# Fitting a nanobody to the charged loops of a DUF7768 protein

How does a binder grip a surface made of loops, where acids, arginines and aromatic rings lie side by side? Water competes for every polar group, and a charge that suits one neighbor may repel the next. That is the problem this DUF7768 domain-containing protein poses for a 113-residue nanobody.

Target: MPSDRGRDAVEPEEAPPAPLTAPGDLPAGGKSAEDILASIFSPVPEASPLEQLEQTLRHPKKLIYIAMSNRNFYWRMHVSKVVLDEGYVPINPFMLFDYYLLHTVPKQLVREAINNLLSRCDEVWVFGTMSLGVKVQVGIARRLKKPLRFYDIADLPEQVYRISEKLAQEEGRD

Starting nanobody: DVQLQASGGGSVQAGGSLRLSCVASQNLDDDYYLGWYRQVPGSQRERVALIHDGRKYYAGSVEGRFTISRDNAKNSIYLQMNNLKPEDSAVYYCRARKRDPYWGQGTQVTVSS

Predicted starting complex, target first:
């Protein structure tokens, strides 16, 4: 797909969606989140932890700052998965600073921490419409010369499409 | 759960107009993504029009010809389709999503040359 107009090139082959079952429905014998986490940290019989770290450091993965409106908070994990599926590390402020921190820490301190995270990320990816807050973050990313990507999330949970910057800006206009 | 009932499809000659309606079983606030999608058998579904937070978006193929709108008092979403072309022939589906997506049953639009 050479064009950044991925919305017009809707995902391959969709039948009309079947009714969704409850989010917690798992196949019989599915592993719990705890079991999955344990398997990630299980001993690796042949490679030492140091050797694995050295291999990772030779080919570091990009850190991707996720810019999204709080209106889309419910979908924070779905958009973070897009980053993981691309092989990168998602840095999502809505997964780092939950409701408790936002209520008990002065907003200035949280804002400063978020700006520091953004400044340390390699790229900034925008998911959904650009609220005023997201527009500010895009402006910071431009000043810091960080690559930007824009994604349409209207078709969540089924699909997330990369779109061009021009299209993202036009869709954000009234 | 939100139930959506789509209607207003039919047959029309090229250059004609149709208005699709989609009635929701409950009020849909501005956080909902409300859209019209179309599908021709054997092809992937295409998003045609979307409204979210008062902003409207259209596929390039229909921009200037189609208009999405909503009427909160009637829990309704509309697609006004003008200057219809044979390539607009498809089954049209409405969709409402805040968290879980809900789909209408579809309404057939057929445009003859």
């Amino acid at each position: 797909m050479p064009s950044d107009r991925g919305r017009d090139a809707v995902e391959p082959e969709e039948a009309p969606p079947a009714p969704l079952t409850a989010p917690g429905d798992l196949p019989a014998g599915g592993k719990s989140a705890e079991d999955i986490l344990a398997s990630i940290f299980s001993p690796v019989p042949e490679a030492s932890p140091l050797e694995q770290l050295e291999q990772t450091l030779r080919h570091p993965k990009k850190l991707i700052y996720i810019a999204m409106s709080n209106r889309n908070f419910y979908w924070r994990m779905h958009v973070s998965k897009v980053v993981l599926d691309e092989g990168y590390v998602p840095i999502n402020p809505f997964m780092l600073f939950d409701y408790y921190l936002l209520h008990t820490v002065p907003k200035q301190l949280v804002r400063e921490a978020i700006n520091n995270l953004l400044s340390r990320c390699d790229e900034v990816w925008v998911f959904g419409t650009m609220s005023l807050g997201v527009k500010v973050q895009v402006g910071i990313a431009r000043r810091l010369k960080k690559p930007l990507r824009f994604y349409d999330i209207a078709d969540l949970p089924e699909q997330v499409y990369r779109i061009s910057e021009k299209l993202a800006q036009e869709e954000g206009r009234d | 759960d939100v139930q959506l009932q789509a209607s207003g499809g039919g047959s029309v000659q090229a250059g004609g107009s149709l208005r699709l309606s989609c009635v929701a079983s409950q009020n849909l606030d501005d956080d909902y993504y409300l859209g019209w999608y179309r599908q021709v058998p054997g092809s992937q579904r295409e998003r045609v029009a979307l409204i979210h937070d008062g902003r409207k978006y259209y596929a390039g193929s229909v921009e200037g010809r189609f208009t999405i709108s909503r009427d909160n008092a009637k829990n309704s979403i509309y697609l006004q389709m003008n200057n219809l072309k044979p390539e607009d022939s498809a089954v049209y589906y409405c969709r409402a999503r805040k968290r879980d997506p809900y789909w209408g049953q579809g309404t057939q639009v057929t445009v003859s040359s």

Numbering runs sequentially along each chain and follows no antibody scheme. Every structure and outcome here comes from a computational prediction, not a measurement.

In the starting model, the nanobody's three binding loops, CDR1 to CDR3, meet the target around Arg71 to Trp75, Ala154 to Glu158, and Glu171 and Gly172. Its framework residues Tyr37 and Arg47 both engage target Asp155. Each step makes one or more swaps in the incumbent, the best design so far, and is judged against it.

## 1. Y33Q

Is the Y33Q variant predicted to be the better binder? No, it is predicted to be worse, and the starting design stays. Tyr33 in CDR1 rests against target Ala154, whereas the glutamine variant yields no reliable binding pose. Losing the ring's broad surface may be the cost in this setting.

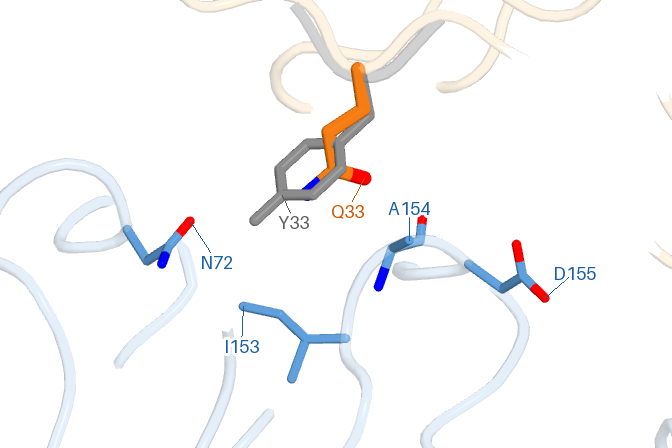
Y33Q laid onto the earlier pose near target Ala154 and Asp155, with the old side chain gray, the new one orange and target residues blue. Only one of the repeated predictions is pictured each time, with dashes for its possible hydrogen bonds; the description keeps to bonds found in a majority of the models.

## 2. D53T

If we can afford only swaps that improve binding, does D53T qualify? It doesn't: predicted binding is flat, so Asp53 stays. This CDR2 aspartate lies against target Arg71 and forms a salt bridge with it. In a shifted pose, threonine keeps the contact without the charge, which suggests that this salt bridge adds little overall.

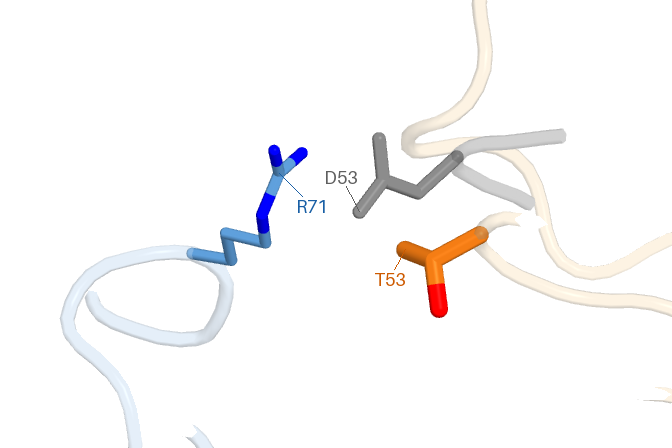
D53T beside target Arg71.

## 3. D30N+D31S

Were the binder to carry D30N+D31S, how would it fare? Likely worse than the incumbent, which remains. In CDR1, Asp30 only grazes target Arg71, while Asp31 forms a salt bridge with it. With both neutralized, no dependable pose emerges. The lost attraction is a plausible cause, but the swaps cannot be judged separately.

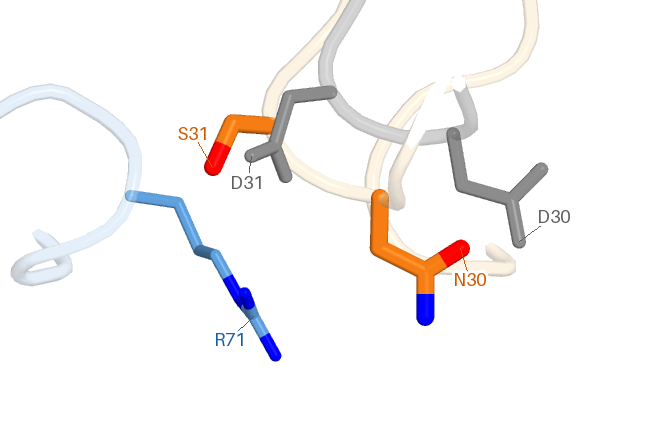
D30N+D31S with target Arg71.

## 4. H52R

Does H52R gain or lose affinity? It is predicted to gain a great deal, and becomes the incumbent. His52 in CDR2 only brushes target Thr129. The pose moves, and the longer Arg52 ends up near target Arg71. Two positive charges would ordinarily repel, so this contact does not explain the gain. The binder may simply be seated better as a whole.

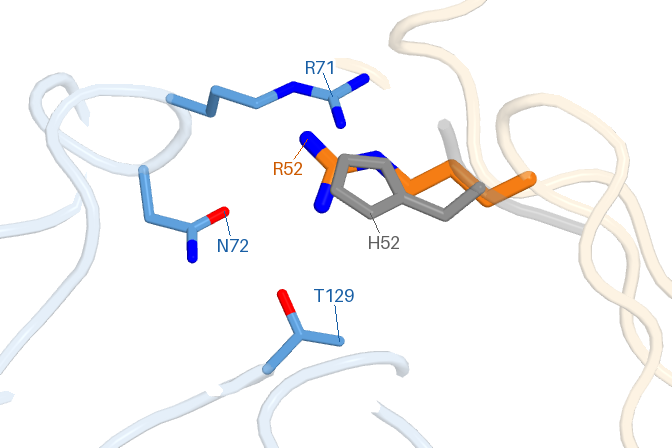
H52R with target Arg71, Asn72 and Thr129.

## 5. R55Y+R99Y

What does R55Y+R99Y do to binding? It enhances predicted binding, and both swaps carry forward. In CDR2, Arg55 lies against target Gly172 and Asp174 and hydrogen-bonds to the Gly172 backbone. Tyr55, in a new pose, just reaches target Glu170, and binder Tyr57 loses its packing against target Glu171. In CDR3, Tyr99 takes over Arg99's contact with target Tyr74.

An aromatic partner may suit that target ring, but the contacts offer no clear explanation, and this step cannot divide the credit.

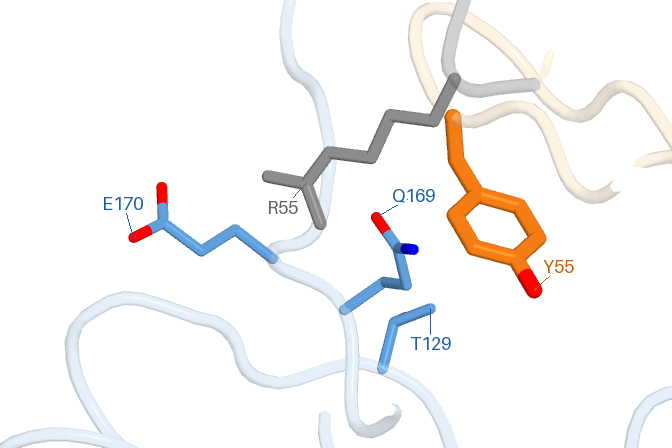
R55Y near target Thr129, Gln169 and Glu170, with the old binder laid onto the new pose.

## 6. K98V

Is the K98V variant predicted to bind better? No, far worse, so Lys98 stays. This CDR3 lysine makes only glancing contact with target Trp75 in the incumbent. Val98 forms a backbone hydrogen bond to that tryptophan as the pose shifts, which does not account for the decline. Perhaps the branched valine alters the loop's shape, or the lysine's charge helps from a distance.

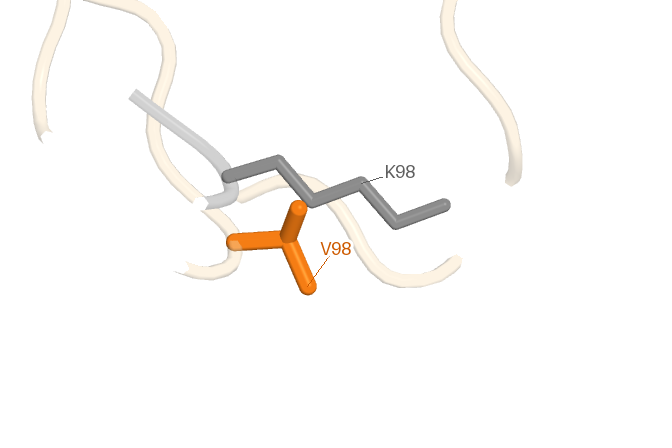
K98V, with no target residue close enough to be drawn.

## 7. Y33Q+K56I

On a budget reserved for improvements, does Y33Q+K56I qualify? It does: predicted binding goes up, and both swaps join the incumbent. Gln33 replaces the tyrosine's packing on target Ala154 with a hydrogen bond to that residue's backbone. In CDR2, Lys56 has no consistent partner, and Ile56 only skims target Glu171.

The binder also resettles, bringing Tyr55 against target Arg71. It gives up Asp31's salt bridge to that arginine, along with the hydrogen bonds from Arg95 to the target's Ala154 backbone and from Arg97 to its Ile153 backbone. Y33Q alone scores worse in step 1, so either its effect depends on the surrounding swaps or Ile56 outweighs it.

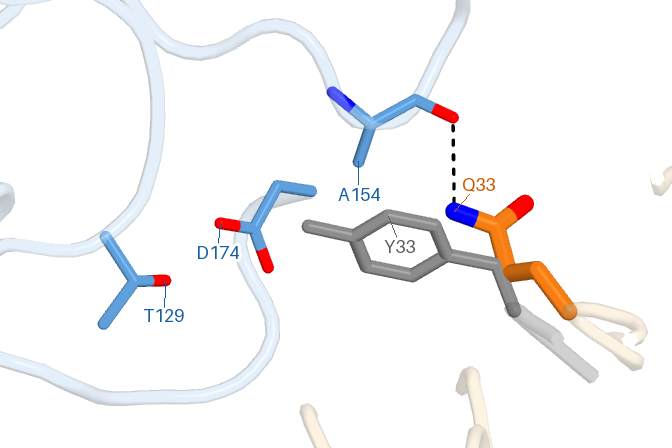
Y33Q with target Thr129, Ala154 and Asp174.

## 8. I56T+D100P

How would a binder with I56T+D100P fare against the incumbent? Likely worse, so neither swap is kept. Thr56 touches target Glu171 as lightly as isoleucine does and also grazes Gly172. Position 100 in CDR3 has no lasting contact as either aspartate or proline.

The shifted pose restores the backbone bonds that Arg95 and Arg97 lose in step 7 and sets Tyr99 against target Trp75, but takes Tyr55 off target Arg71. That packing may matter more than the regained contacts, or proline may constrain the loop unfavorably.

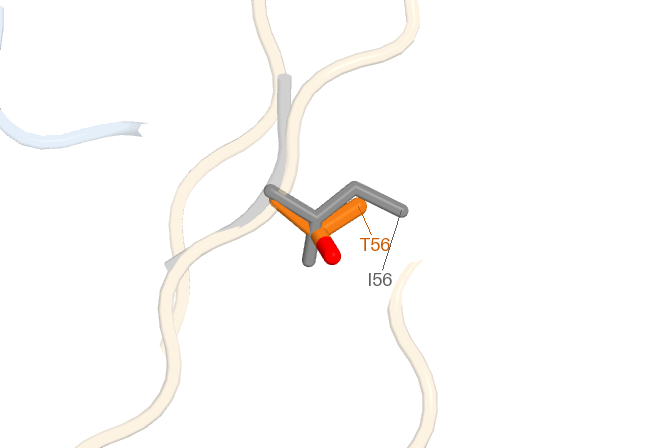
I56T with the old binder laid onto the new pose and no target residue close enough to be drawn.

## 9. Y57N+K98D

Does Y57N+K98D gain or lose affinity? It is predicted to lose heavily, and the incumbent stands. Tyr57 in CDR2 covers target Gly172 and Arg173, a surface that the smaller asparagine could hardly match. Asp98 reverses the charge of the lysine that brushes target Trp75. The variant finds no convincing pose, and either swap could be responsible.

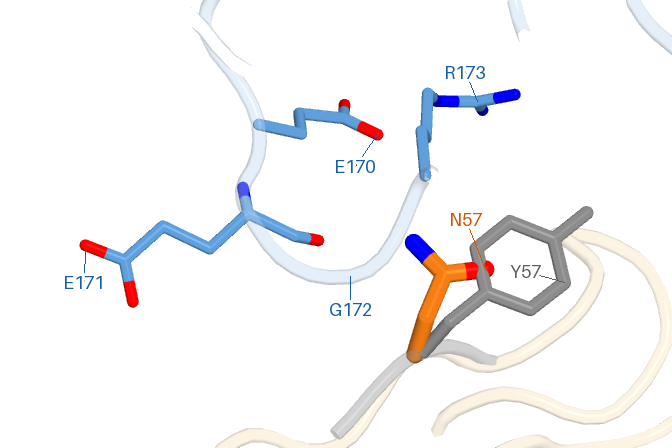
Y57N laid onto the earlier pose beside target Glu171, Gly172 and Arg173.

## 10. R52D

What does R52D do to binding? It severely impairs predicted binding, so Arg52 stays. In the incumbent, this arginine hydrogen-bonds to target Asn72 and to the backbone of target Arg71, despite the like charge nearby. Asp52 instead forms a salt bridge with Arg71, as does binder Asp53. But the pose changes: Tyr55 leaves Arg71, and Arg97 loses its bond to the target's Ala154 backbone.

Arginine's reach and hydrogen-bond donors seem to matter more than charge pairing, which would also fit its advantage over the shorter histidine.

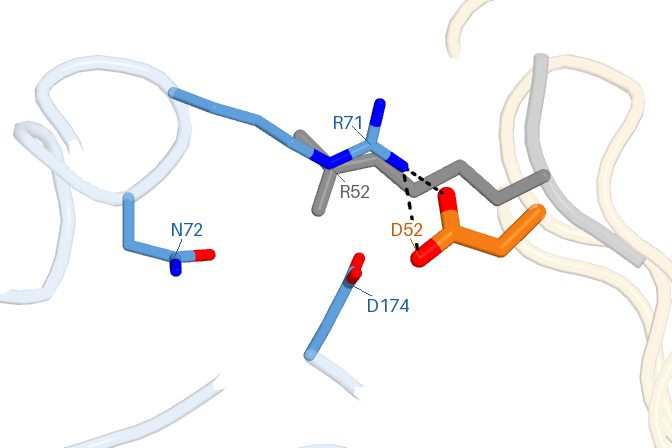
R52D with target Arg71, Asn72 and Asp174.

## 11. Y55R+R97K

Is Y55R+R97K predicted to make the better binder? No, a far worse one, and both swaps are dropped. Tyr55 nestles against target Arg71 and Glu171. Arg97 in CDR3 lies against target Trp75 and Pro157 while hydrogen-bonding to the backbone of Ala154 and Leu156. With both replaced, no trustworthy pose is found, and this pair cannot tell us which loss matters more.

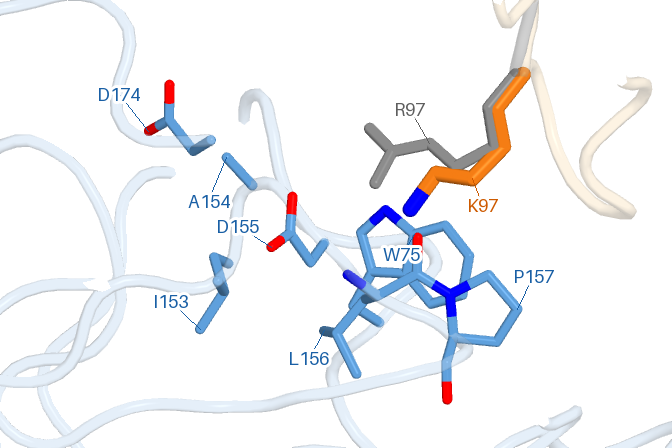
R97K laid onto the earlier pose among target Trp75, Ala154, Leu156 and Pro157.

## 12. Y55R+D100P

If only improvements are worth paying for, does Y55R+D100P qualify? It doesn't: predicted binding falls steeply, and the incumbent holds. Arg55 trades the tyrosine's packing for a hydrogen bond to the backbone of target Glu171, while Pro100, like Asp100, has no stable partner.

In the altered pose, Gln33 packs against target Ala154, and Arg95 and Arg97 regain their lost backbone bonds. However, Arg52 comes away from target Arg71 and Asn72. Disruption of this CDR2 patch may explain the decline, though proline could contribute.

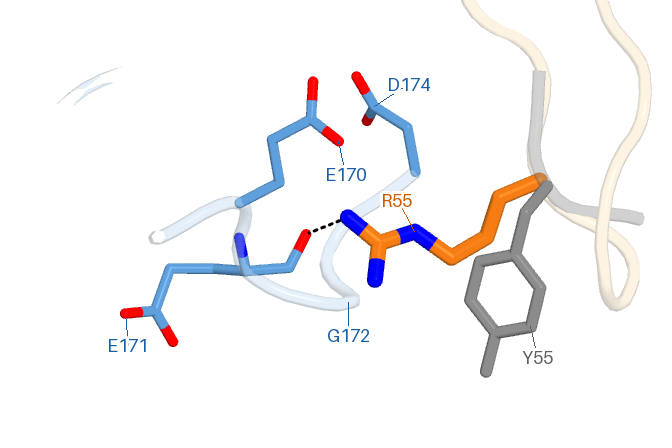
Y55R near target Glu171, Gly172 and Asp174, with the old binder laid onto the new pose.

## 13. Y55R

Were the binder to carry Y55R alone, how would it fare? Likely far worse than the incumbent, so Tyr55 stays. Where tyrosine packs against target Arg71 and Glu171, arginine only grazes Glu171 and Arg173. As the pose moves, Arg52 loses its bond to the target's Arg71 backbone. Asp53 gains packing and a salt bridge with Arg71, and Gln33 packs against target Ala154, evidently without making up the difference.

This single swap shows that the incumbent's predicted binding depends on Tyr55. A neutral ring plausibly suits the spot beside target Arg71 better than another positive charge.

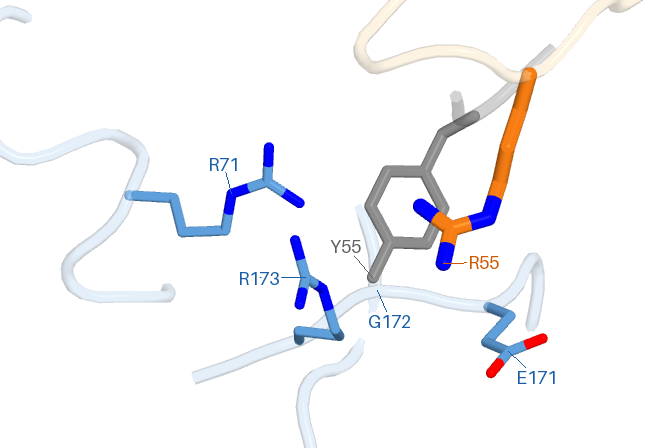
Y55R with target Arg71, Glu171, Gly172 and Arg173.

## 14. R97F+Y99P

Does R97F+Y99P gain or lose affinity? The prediction is a large loss, and neither swap is kept. Phenylalanine cannot donate the hydrogen bonds that Arg97's side chain can offer the target backbone at Ala154 and Leu156. Proline removes the Tyr99 ring from target Tyr74 and restricts CDR3. No credible pose results, and the two effects cannot be separated.

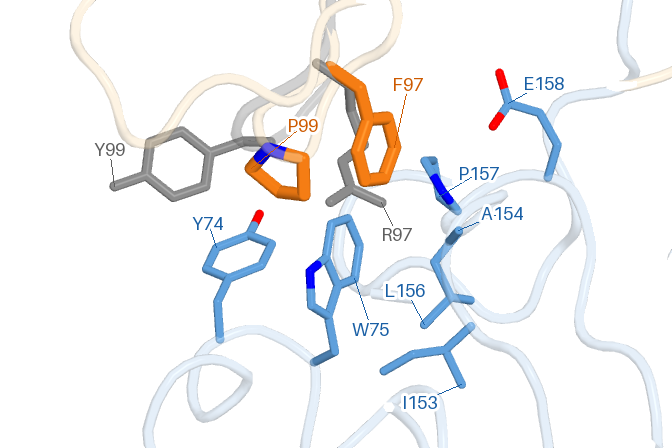
R97F+Y99P laid onto the earlier pose near target Tyr74, Trp75, Ala154 and Leu156.

## 15. Y32W+Y99G

What does Y32W+Y99G do to binding? It greatly impairs predicted binding, leaving the incumbent in place. Tyr32 in CDR1 has no regular target contact, while Tyr99 leans on target Tyr74. The variant cannot be placed with confidence. Glycine removes that packing and may loosen CDR3, although the bulky tryptophan could also disturb the binder.

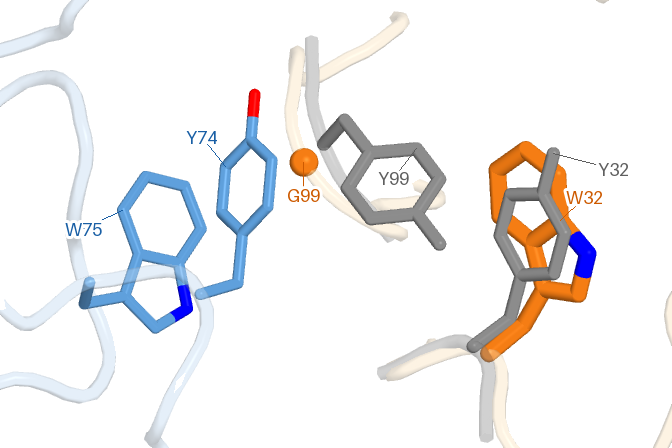
Y32W+Y99G laid onto the earlier pose with target Tyr74 and Trp75.

## 16. R97K

Is the R97K variant predicted to be the better binder? No, it is predicted to be far worse, so Arg97 stays. Lysine keeps the positive charge, yet no reliable pose is found. Charge alone therefore seems insufficient. Arginine's flat guanidinium group can donate hydrogen bonds in several directions, and it probably suits the task of lying against target Trp75 and Pro157 while reaching the backbone of Ala154 and Leu156.

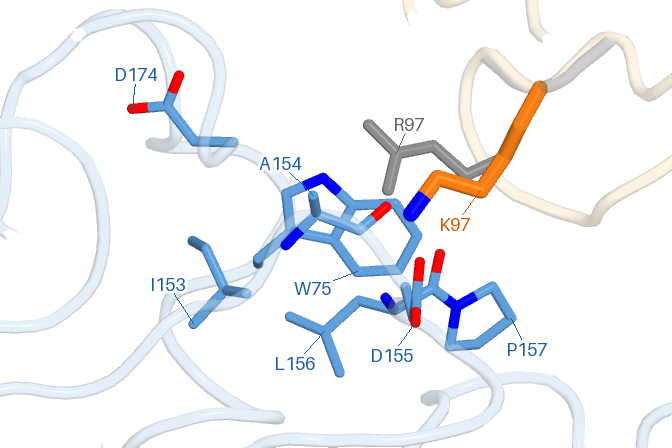
R97K laid onto the earlier pose beside target Trp75, Ala154, Leu156 and Pro157.

## The resulting nanobody

The best design comes from step 7 and carries Y33Q+H52R+R55Y+K56I+R99Y. It is predicted to bind far better than the starting nanobody, with moderate confidence in the modelled interface.

Final sequence: DVQLQASGGGSVQAGGSLRLSCVASQNLDDDYQLGWYRQVPGSQRERVALIRDGYIYYAGSVEGRFTISRDNAKNSIYLQMNNLKPEDSAVYYCRARKYDPYWGQGTQVTVSS

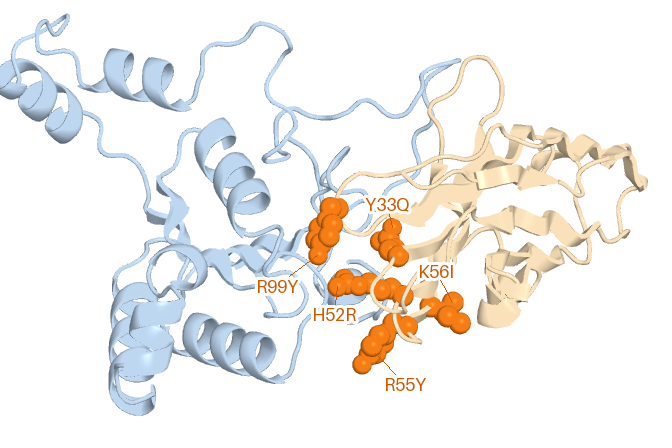
The final complex, with the target pale blue, the binder pale orange and side chains that differ from the start as orange spheres.

## What this target wants

The predictions most clearly favor three binder residues, each supported by a single swap. Arg52 supplies long-reaching hydrogen-bond donors for target Asn72 and the Arg71 backbone. Tyr55 supplies a ring against target Arg71 and Glu171. Arg97 combines packing on target Trp75 and Pro157 with bonds to the Ala154 and Leu156 backbone. Lys98 is also preferred to valine, for reasons its contacts do not reveal.

The favored design also places Tyr57 against target Gly172 and Arg173, Tyr99 against target Tyr74, and Gln33 at the target's Ala154 backbone, with Ile56 at the edge. The support for these comes only from paired swaps. Binder Tyr37 and Arg47 engage the target's acids, Tyr37 at Asp155 and Arg47 at Asp152 and Asp155, while Arg95 pairs with target Glu158 and Pro101 rests on target Pro157 and Glu158. These positions are never varied, so their importance is untested.

The predictions argue against aspartate at binder position 52, arginine at 55 and even the conservative lysine at 97. Above all, they discourage choosing residues by charge alone: around target Arg71, they favor a well-placed ring and backbone hydrogen bonding over added salt bridges.